The target was a DUF2946 domain-containing protein from Aquaspirillaceae, possibly a single domain of it. Its site spanned helices, strands and loops, and mixed hydrophobic side chains with polar ones. The binder was a 120-residue nanobody.

Target sequence: MDDSVRAAMAKWPNVPDVFGWLRLDGRGQWWIQDERLSHPAMIEFIQRNYAQDRQGRAFFQNGPQRVFVQCDVSPYVVRYQHGDWRLHDGEAVFWIGGVFLTAEGMLLLDVNRGKLAVVDDRDLTAVLALLHDQERRPLDDDNWVRWLDGTSTLFMTYRPPQPHLPVQLATLANLHEQFHLKVQPEPEAE

Starting nanobody: QLQLVESGGGLVQAGGSLRLSCTASGFAFLMGWFRQGPGKEREFVASINVLVGNTYYADSVKGRFTISRDNAKNTLYLQMNSLKSEDTAVYYCAASLLTYTDLEEDFDYWGKGTRVTVSS

Backbone model:
Amino acid sequence: MDDSVRAAMAKWPNVPDVFGWLRLDGRGQWWIQDERLSHPAMIEFIQRNYAQDRQGRAFFQNGPQRVFVQCDVSPYVVRYQHGDWRLHDGEAVFWIGGVFLTAEGMLLLDVNRGKLAVVDDRDLTAVLALLHDQERRPLDDDNWVRWLDGTSTLFMTYRPPQPHLPVQLATLANLHEQFHLKVQPEPEAE
Amino acid sequence: QLQLVESGGGLVQAGGSLRLSCTASGFAFLMGWFRQGPGKEREFVASINVLVGNTYYADSVKGRFTISRDNAKNTLYLQMNSLKSEDTAVYYCAASLLTYTDLEEDFDYWGKGTRVTVSS
């Protein structure tokens, strides 16, 4: 959290929380209302002051004001480029502890000790190429269908010699519950 | 990259009114007006929080000036009434990444200014 943010909090305590202004999409892009935010300094400022509350609502701390974030998918988005994994805020991925795939083909990862990150759809083909069955056969239509009906197991190998990770069938709603996330934040009702 | 363009400055007699406008090319959390009189340092005039609409005024203009914003046009206004000769200045539109500040150094984006001259 920036020093200027801390100073403003001391001078203007107890300001209202803000909802419905800031959104993070599934490609890690920021939106203010309906306009895509492209200003690098503002994006960096948001990302340095990005946090979650105890209810799993993501917010941007701007001075004394919390600006809550609508997340289209998850509070984090991950890119896979040139064999490297990075979160949308530039943080390197040092650990993957879970791999989740929805029936619709959305891929999500538990990264860096409990951050649920959706794989950017531009990288999805490259990440799906890391999937294989128990016999190390690449993902294909047959093992996909068998995995959906529970008769085969899929794994992801992301960084040898790290162990391969079983791919878990999930819905986005169940993942939000499992990771304690409220991706569409609303003011707390009493 | 945020560009601010002021308009509406001019010559006005004491006791008169003038409305300044500032169009913005992008978003900021706080917008406001500063002014610099002849031989003086630039000083804060008024600000508006874009998210909730709260306003803040320098003591010297309270009750005479009104800051407002038209969201649809992304345009900031300063309605200046009961003008005095000491209001003569170049008025600058400014914007900040912070939601609450009145310090010049906390505003990151500035217009080129529009001149207001109040004749006695």

Every structure and outcome here came from a prediction, not an experiment. Residues are numbered sequentially along each chain, without an antibody scheme. Each substitution was in the nanobody, and each variant was compared with the parent, meaning the best design up to that point.

Y109R replaced a tyrosine that lay against target H39 and hydrogen-bonded to it. Predicted binding under Y109R was impaired, and the parent stayed. The variant could not be placed reliably, but a long, positively charged side chain may have been unwelcome beside the histidine.

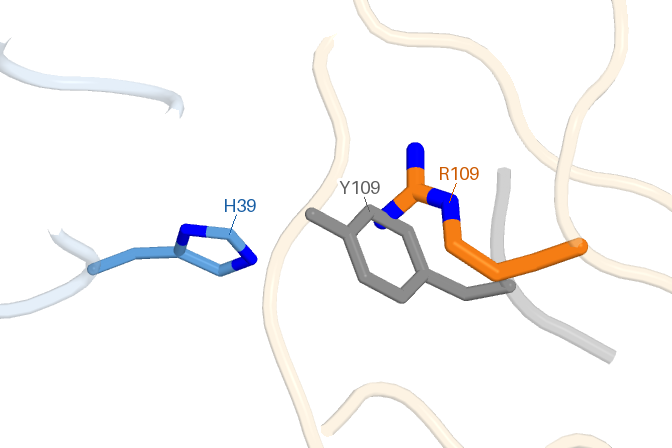
Y109R near target H39, with the old side chain in gray, the new one in orange and the target in blue. Each close-up shows one of several predicted models, with close polar atoms joined by dashes; the discussion ignores those that don't recur across predictions.

L51S put serine in place of a leucine resting on target V18 and W21. It weakened modelled binding and was dropped. No dependable pose emerged. A small hydroxyl side chain probably could not cover those two hydrophobic residues as leucine had.

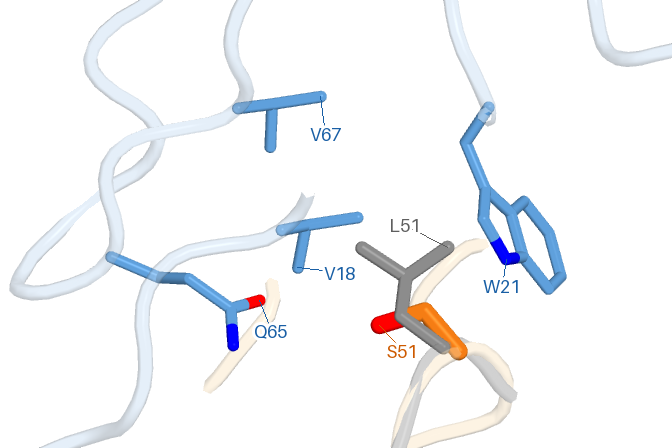
L51S with target V18, W21, Q65 and V67.

L97D changed a leucine whose side chain met target M42 and F45 while its backbone hydrogen-bonded to target N62. As a result, predicted affinity decreased sharply, and the binding geometry became uncertain. Pressing a carboxylate against methionine and phenylalanine would strip away its water with little compensation, which likely explained the loss.

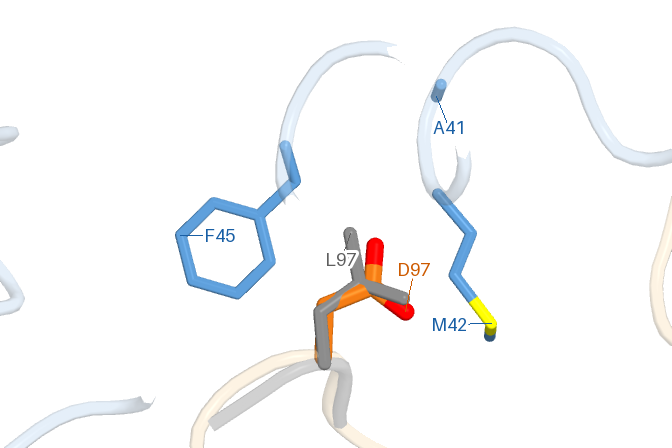
L97D laid onto the parent's pose, with target A41, M42 and F45.

Y100R exchanged a ring nestled among target W12, V15, P64 and Q65 for arginine. Computed binding was severely impaired, with no trustworthy pose. This largely nonpolar group of loop residues presumably suited a broad ring better than a flexible, charged chain.

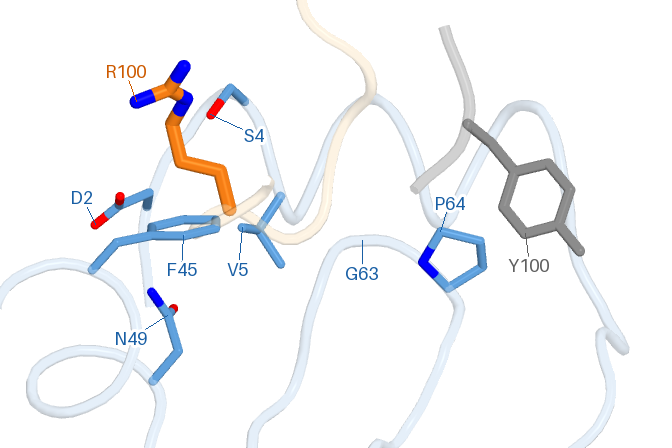
Y100R laid onto the parent's pose, with target residues including F45, G63 and P64.

L97F put an aromatic ring where leucine touched target M42 and F45. It greatly strengthened predicted binding, and this variant became the parent. The phenylalanine kept those contacts and the backbone bond to target N62, and also reached target H39 and A41. Taken with the aspartate result, this suggested that the helical patch rewarded hydrophobic coverage.

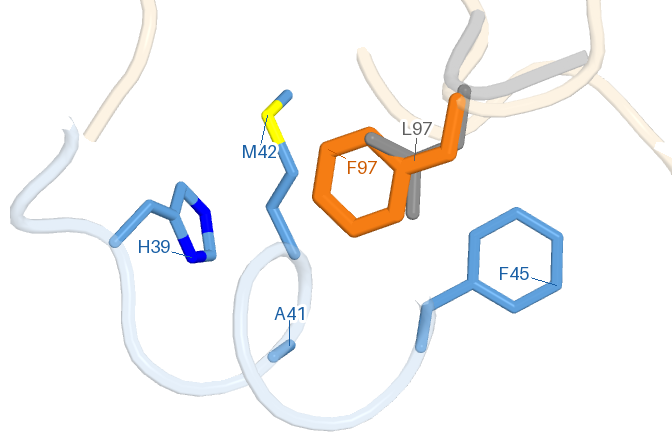
L97F with target H39, A41, M42 and F45.

L51Y+V52T+T99L altered three contacting residues. In the new parent, the leucine sat on target V18, W21 and V67, and the valine on target P16. The threonine lay against target N62 and Q65, with hydrogen bonds to N62. Expected affinity decreased steeply, and no reliable complex was obtained. Crowding by tyrosine or loss of the hydroxyl at binder position 99 could have contributed, but the effects could not be separated.

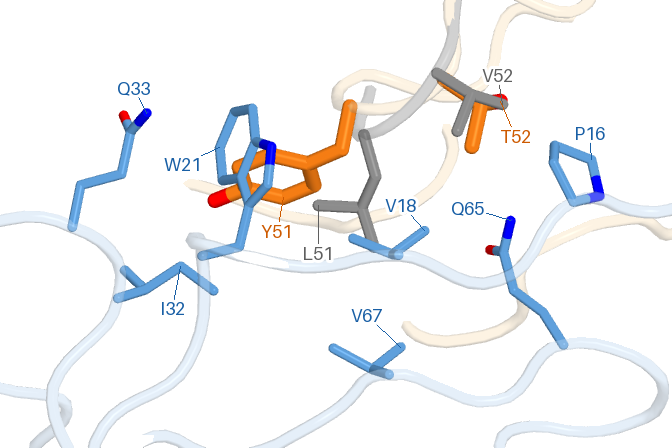
L51Y and V52T laid onto the parent's pose, with target residues including P16, V18, W21 and V67.

T99R changed only that threonine, the partner of target N62 and Q65. Modelled binding under T99R was badly impaired, and the pose was unresolved. Threonine holds its hydroxyl close to the backbone, and arginine was probably too long to reproduce such short-range hydrogen bonding.

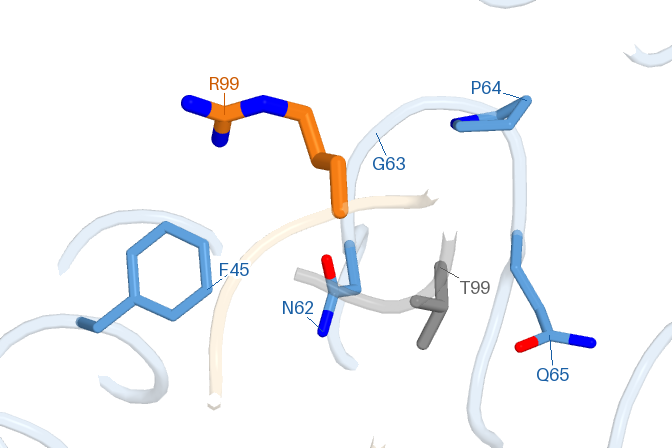
T99R laid onto the parent's pose, with target F45, N62, G63, P64 and Q65.

L30G+F97L+D106E changed two residues that had no steady target contact, and returned to leucine the phenylalanine covering target H39, A41, M42 and F45. The combination strengthened predicted binding and was carried forward as the parent.

Binder G30 stayed off the target, E106 just grazed target K11, and L97 retained target M42, F45 and the backbone bond to N62. Binder T99 gained hydrogen bonds to the side chains of target N62 and Q65, while losing its bond to the N62 backbone and its packing against Q65. Binder V52 drew back from target P16. Since phenylalanine had beaten leucine when tested alone, the other substitutions may have compensated, perhaps by adjusting loop shape, but neither could be credited individually.

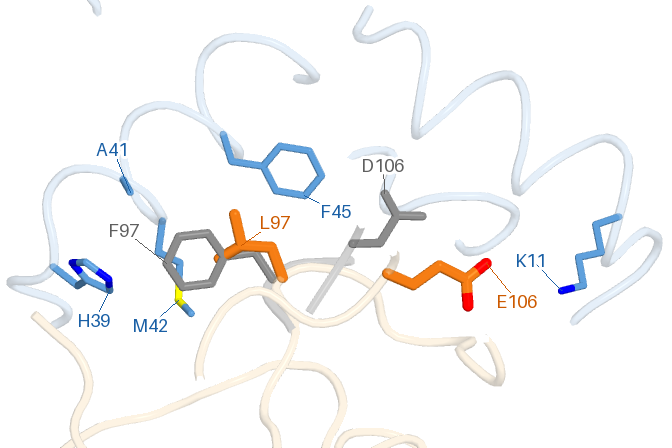
F97L and D106E with target K11, H39, A41, M42 and F45.

Y109N shortened the tyrosine that leaned on and hydrogen-bonded to target H39. Computed affinity roughly held, and the parent was retained. The asparagine made no lasting target contact, so the histidine interaction appeared dispensable in this parent. The earlier Y109R penalty therefore more likely came from introducing arginine than from losing tyrosine.

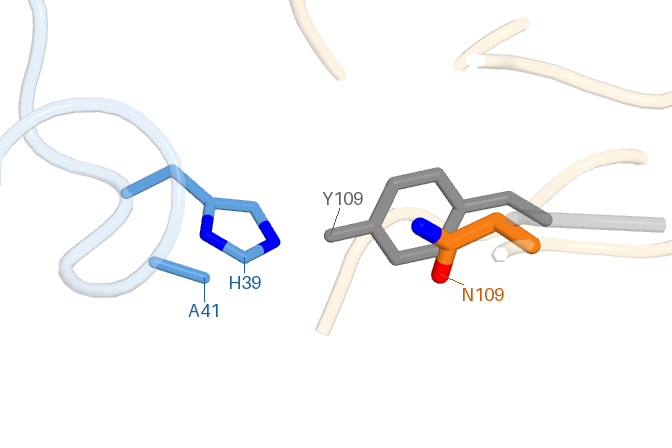
Y109N with target H39 and A41.

F27V removed a ring that spanned target W21, I32, L37 and M42. Predicted binding under F27V was heavily impaired. Valine reached only M42 of that group. Being hydrophobic was apparently not enough here, as the side chain also needed the size to bridge the patch.

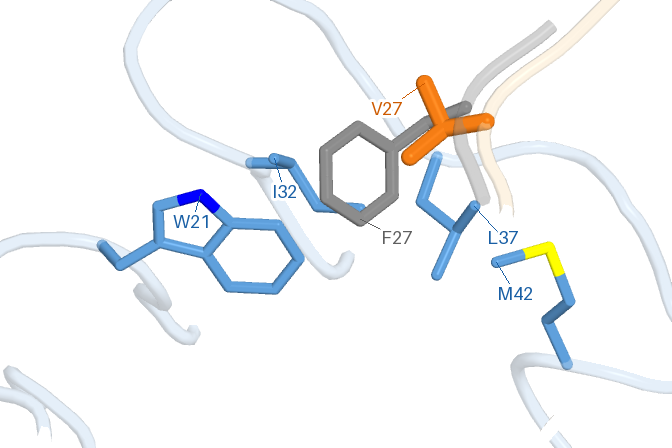
F27V with target W21, I32, L37 and M42.

Y100G deleted the side chain that, in this parent, contacted target W12, V15 and Q65. It greatly weakened modelled binding and left no credible pose. Glycine offers almost no packing surface and may also have loosened the loop. As with Y100R, the likely common cause was loss of the ring.

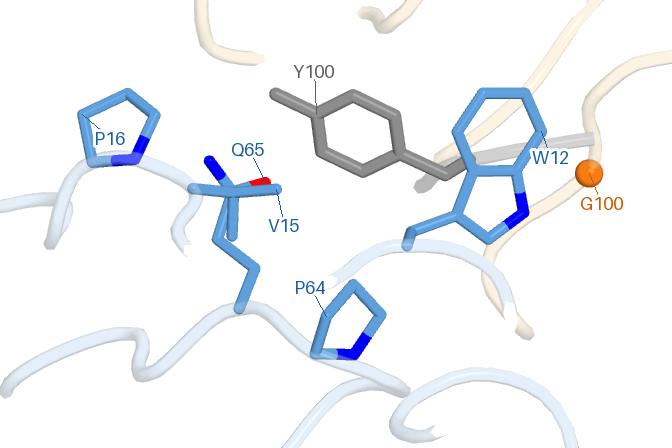
Y100G laid onto the parent's pose, with target W12, V15, P16, P64 and Q65.

V50F enlarged a valine that only brushed target W21. As a result, predicted affinity fell a long way. The phenylalanine found no steady target contact, binder F29 now met target W21, and binder Y109 lost its hydrogen bond to target H39. These shifts did not readily explain so large a drop, though the added bulk may have disturbed the nanobody's own loops.

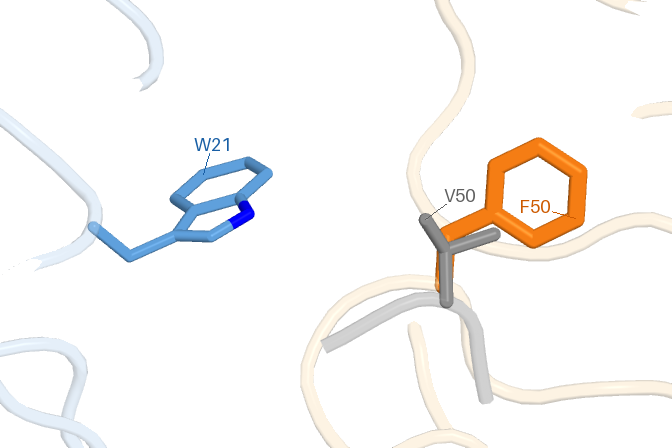
V50F beside target W21.

L51T replaced the leucine that covered target V18, W21 and V67 and, in this parent, also made a backbone hydrogen bond to W21. Computed binding was strongly impaired. Threonine still touched target W21 and gained a hydrogen bond to target Q65, but lost both valines and the backbone bond. Binder F29 again met target W21, and binder Y109 again lost its bond to target H39. As with serine, a smaller polar residue seemed a poor trade for leucine's packing.

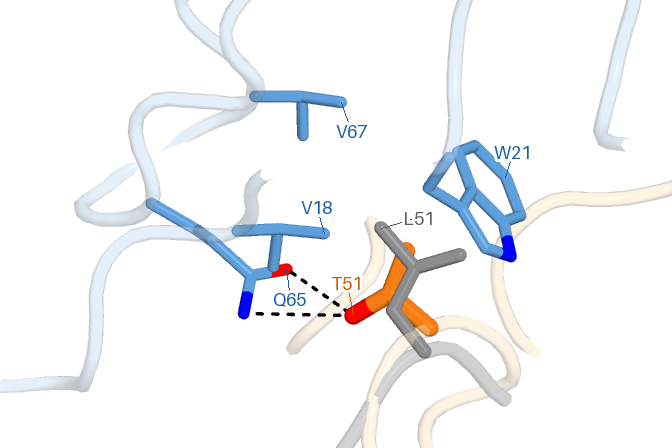
L51T with target V18, W21, Q65 and V67.

A28P+V52T+L98I changed residues with only glancing contacts: alanine with target M42, valine with target V18 and Q65, and leucine with target F45, N62 and G63. Together they weakened predicted binding drastically, and the variant had no dependable placement. Such light contacts explained little. Proline or the branching of isoleucine might have distorted a loop, but no substitution was isolated.

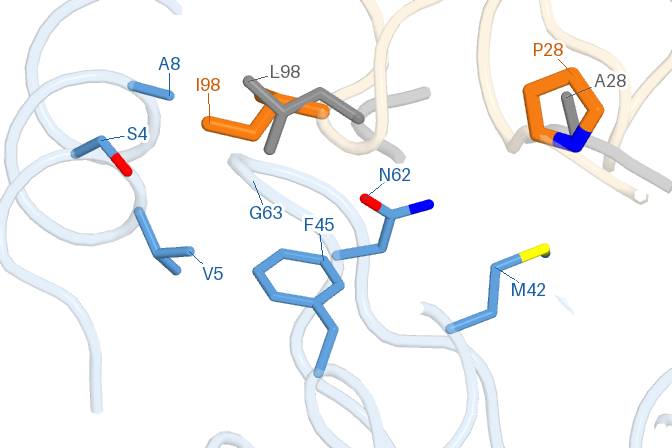
L98I and A28P with target residues including M42, F45, N62 and G63.

F27W+L51R+Y109I replaced the phenylalanine on target W21, I32, L37 and M42, the leucine on target V18, W21 and V67, and the tyrosine on target H39. Expected affinity decreased greatly, with no reliable structure to inspect. Arginine on a hydrophobic surface was a plausible cause, although the variant could not show whether tryptophan or isoleucine would be tolerated alone.

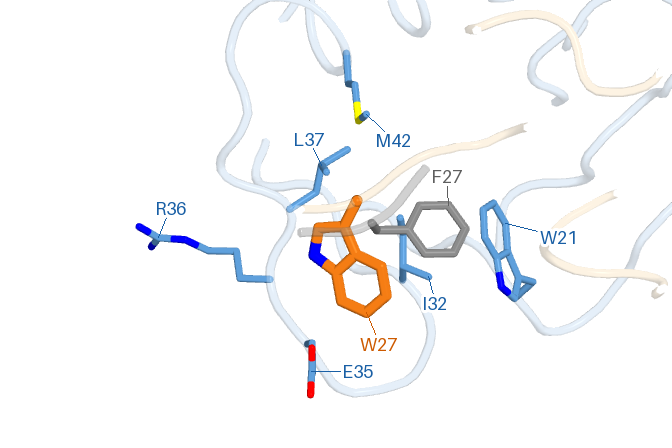
F27W with target residues including W21, I32, L37 and M42.

A28S+L51G+D102N changed the alanine skimming target M42, the same leucine on target V18, W21 and V67, and an aspartate that formed a salt bridge with target K11 and touched target W12. Modelled binding under this set was severely impaired, and the pose was uncertain. Losing the leucine fitted the serine and threonine results, and neutralizing the aspartate may have added to the cost.

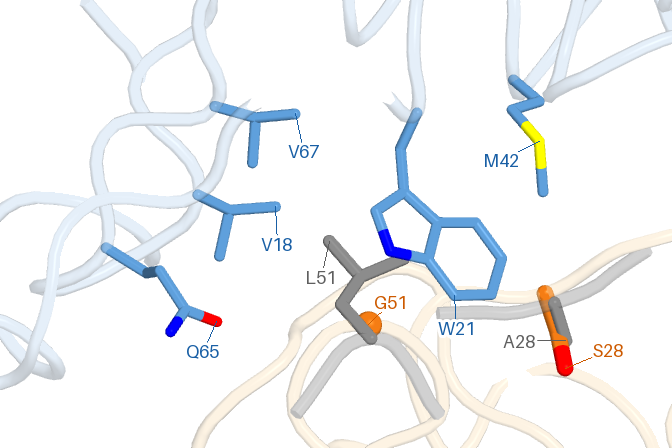
L51G and A28S laid onto the parent's pose, with target V18, W21, M42, Q65 and V67.

N54D put a negative charge on a residue with no persistent target contact. It strengthened predicted binding, and the variant became the parent. The aspartate also stayed clear of the target, while binder V52 regained its packing against target P16. A shift in the loop or a longer-range electrostatic effect was possible, but no direct contact of the aspartate explained the gain.

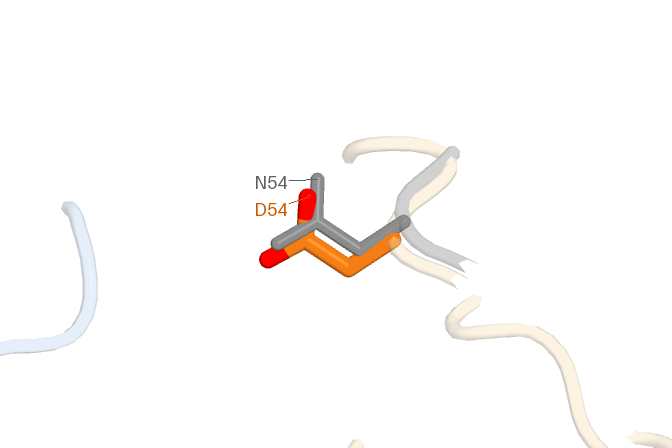
N54D, with no target residue near enough to be drawn.

That variant was the best overall. It carried L30G+N54D+D106E relative to the start, ranked far above it in predicted binding, and had a confidently modelled interface.

Final nanobody: QLQLVESGGGLVQAGGSLRLSCTASGFAFGMGWFRQGPGKEREFVASINVLVGDTYYADSVKGRFTISRDNAKNTLYLQMNSLKSEDTAVYYCAASLLTYTDLEEEFDYWGKGTRVTVSS

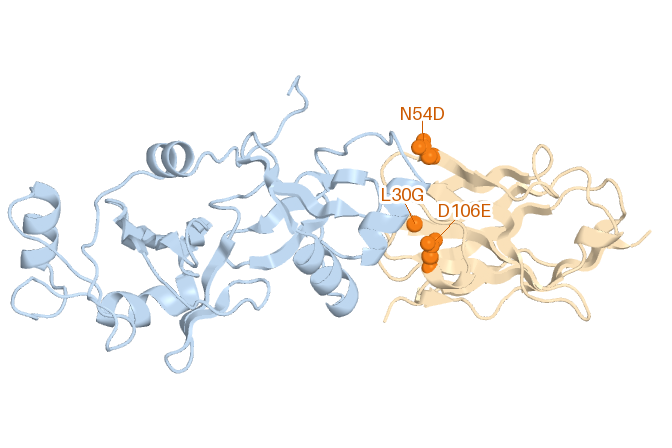
The whole final complex, with the target in pale blue, the binder in pale orange and the side chains that differ from the start as orange spheres.

Overall, the predictions favored a binder that covered the target's hydrophobic patches with side chains of adequate size. That meant phenylalanine at binder position 27 against target W21, I32 and M42, leucine at 51 against target V18, W21 and V67, and tyrosine at 100 against target W12, V15 and P64. Binder position 97 needed a hydrophobe on target M42 and F45. Phenylalanine beat leucine there in the direct comparison, but was not tried in the final background. Binder F29 also lay on target I32, M42 and F60, though it was never varied.

Among polar contacts, the predictions favored a compact threonine at binder position 99, hydrogen-bonded to target N62 and Q65. The best design also paired binder D102 with target K11 and binder N49 with target Q65, although neither was tested alone. Binder position 109 accepted asparagine, and G30 with E106, followed by D54, accompanied gains despite little direct contact. The predictions argued against charge at binder positions 97, 99, 100 and 109, at least of the kinds tried, against smaller side chains at 27, 51 and 100, and against a bulky ring at 50.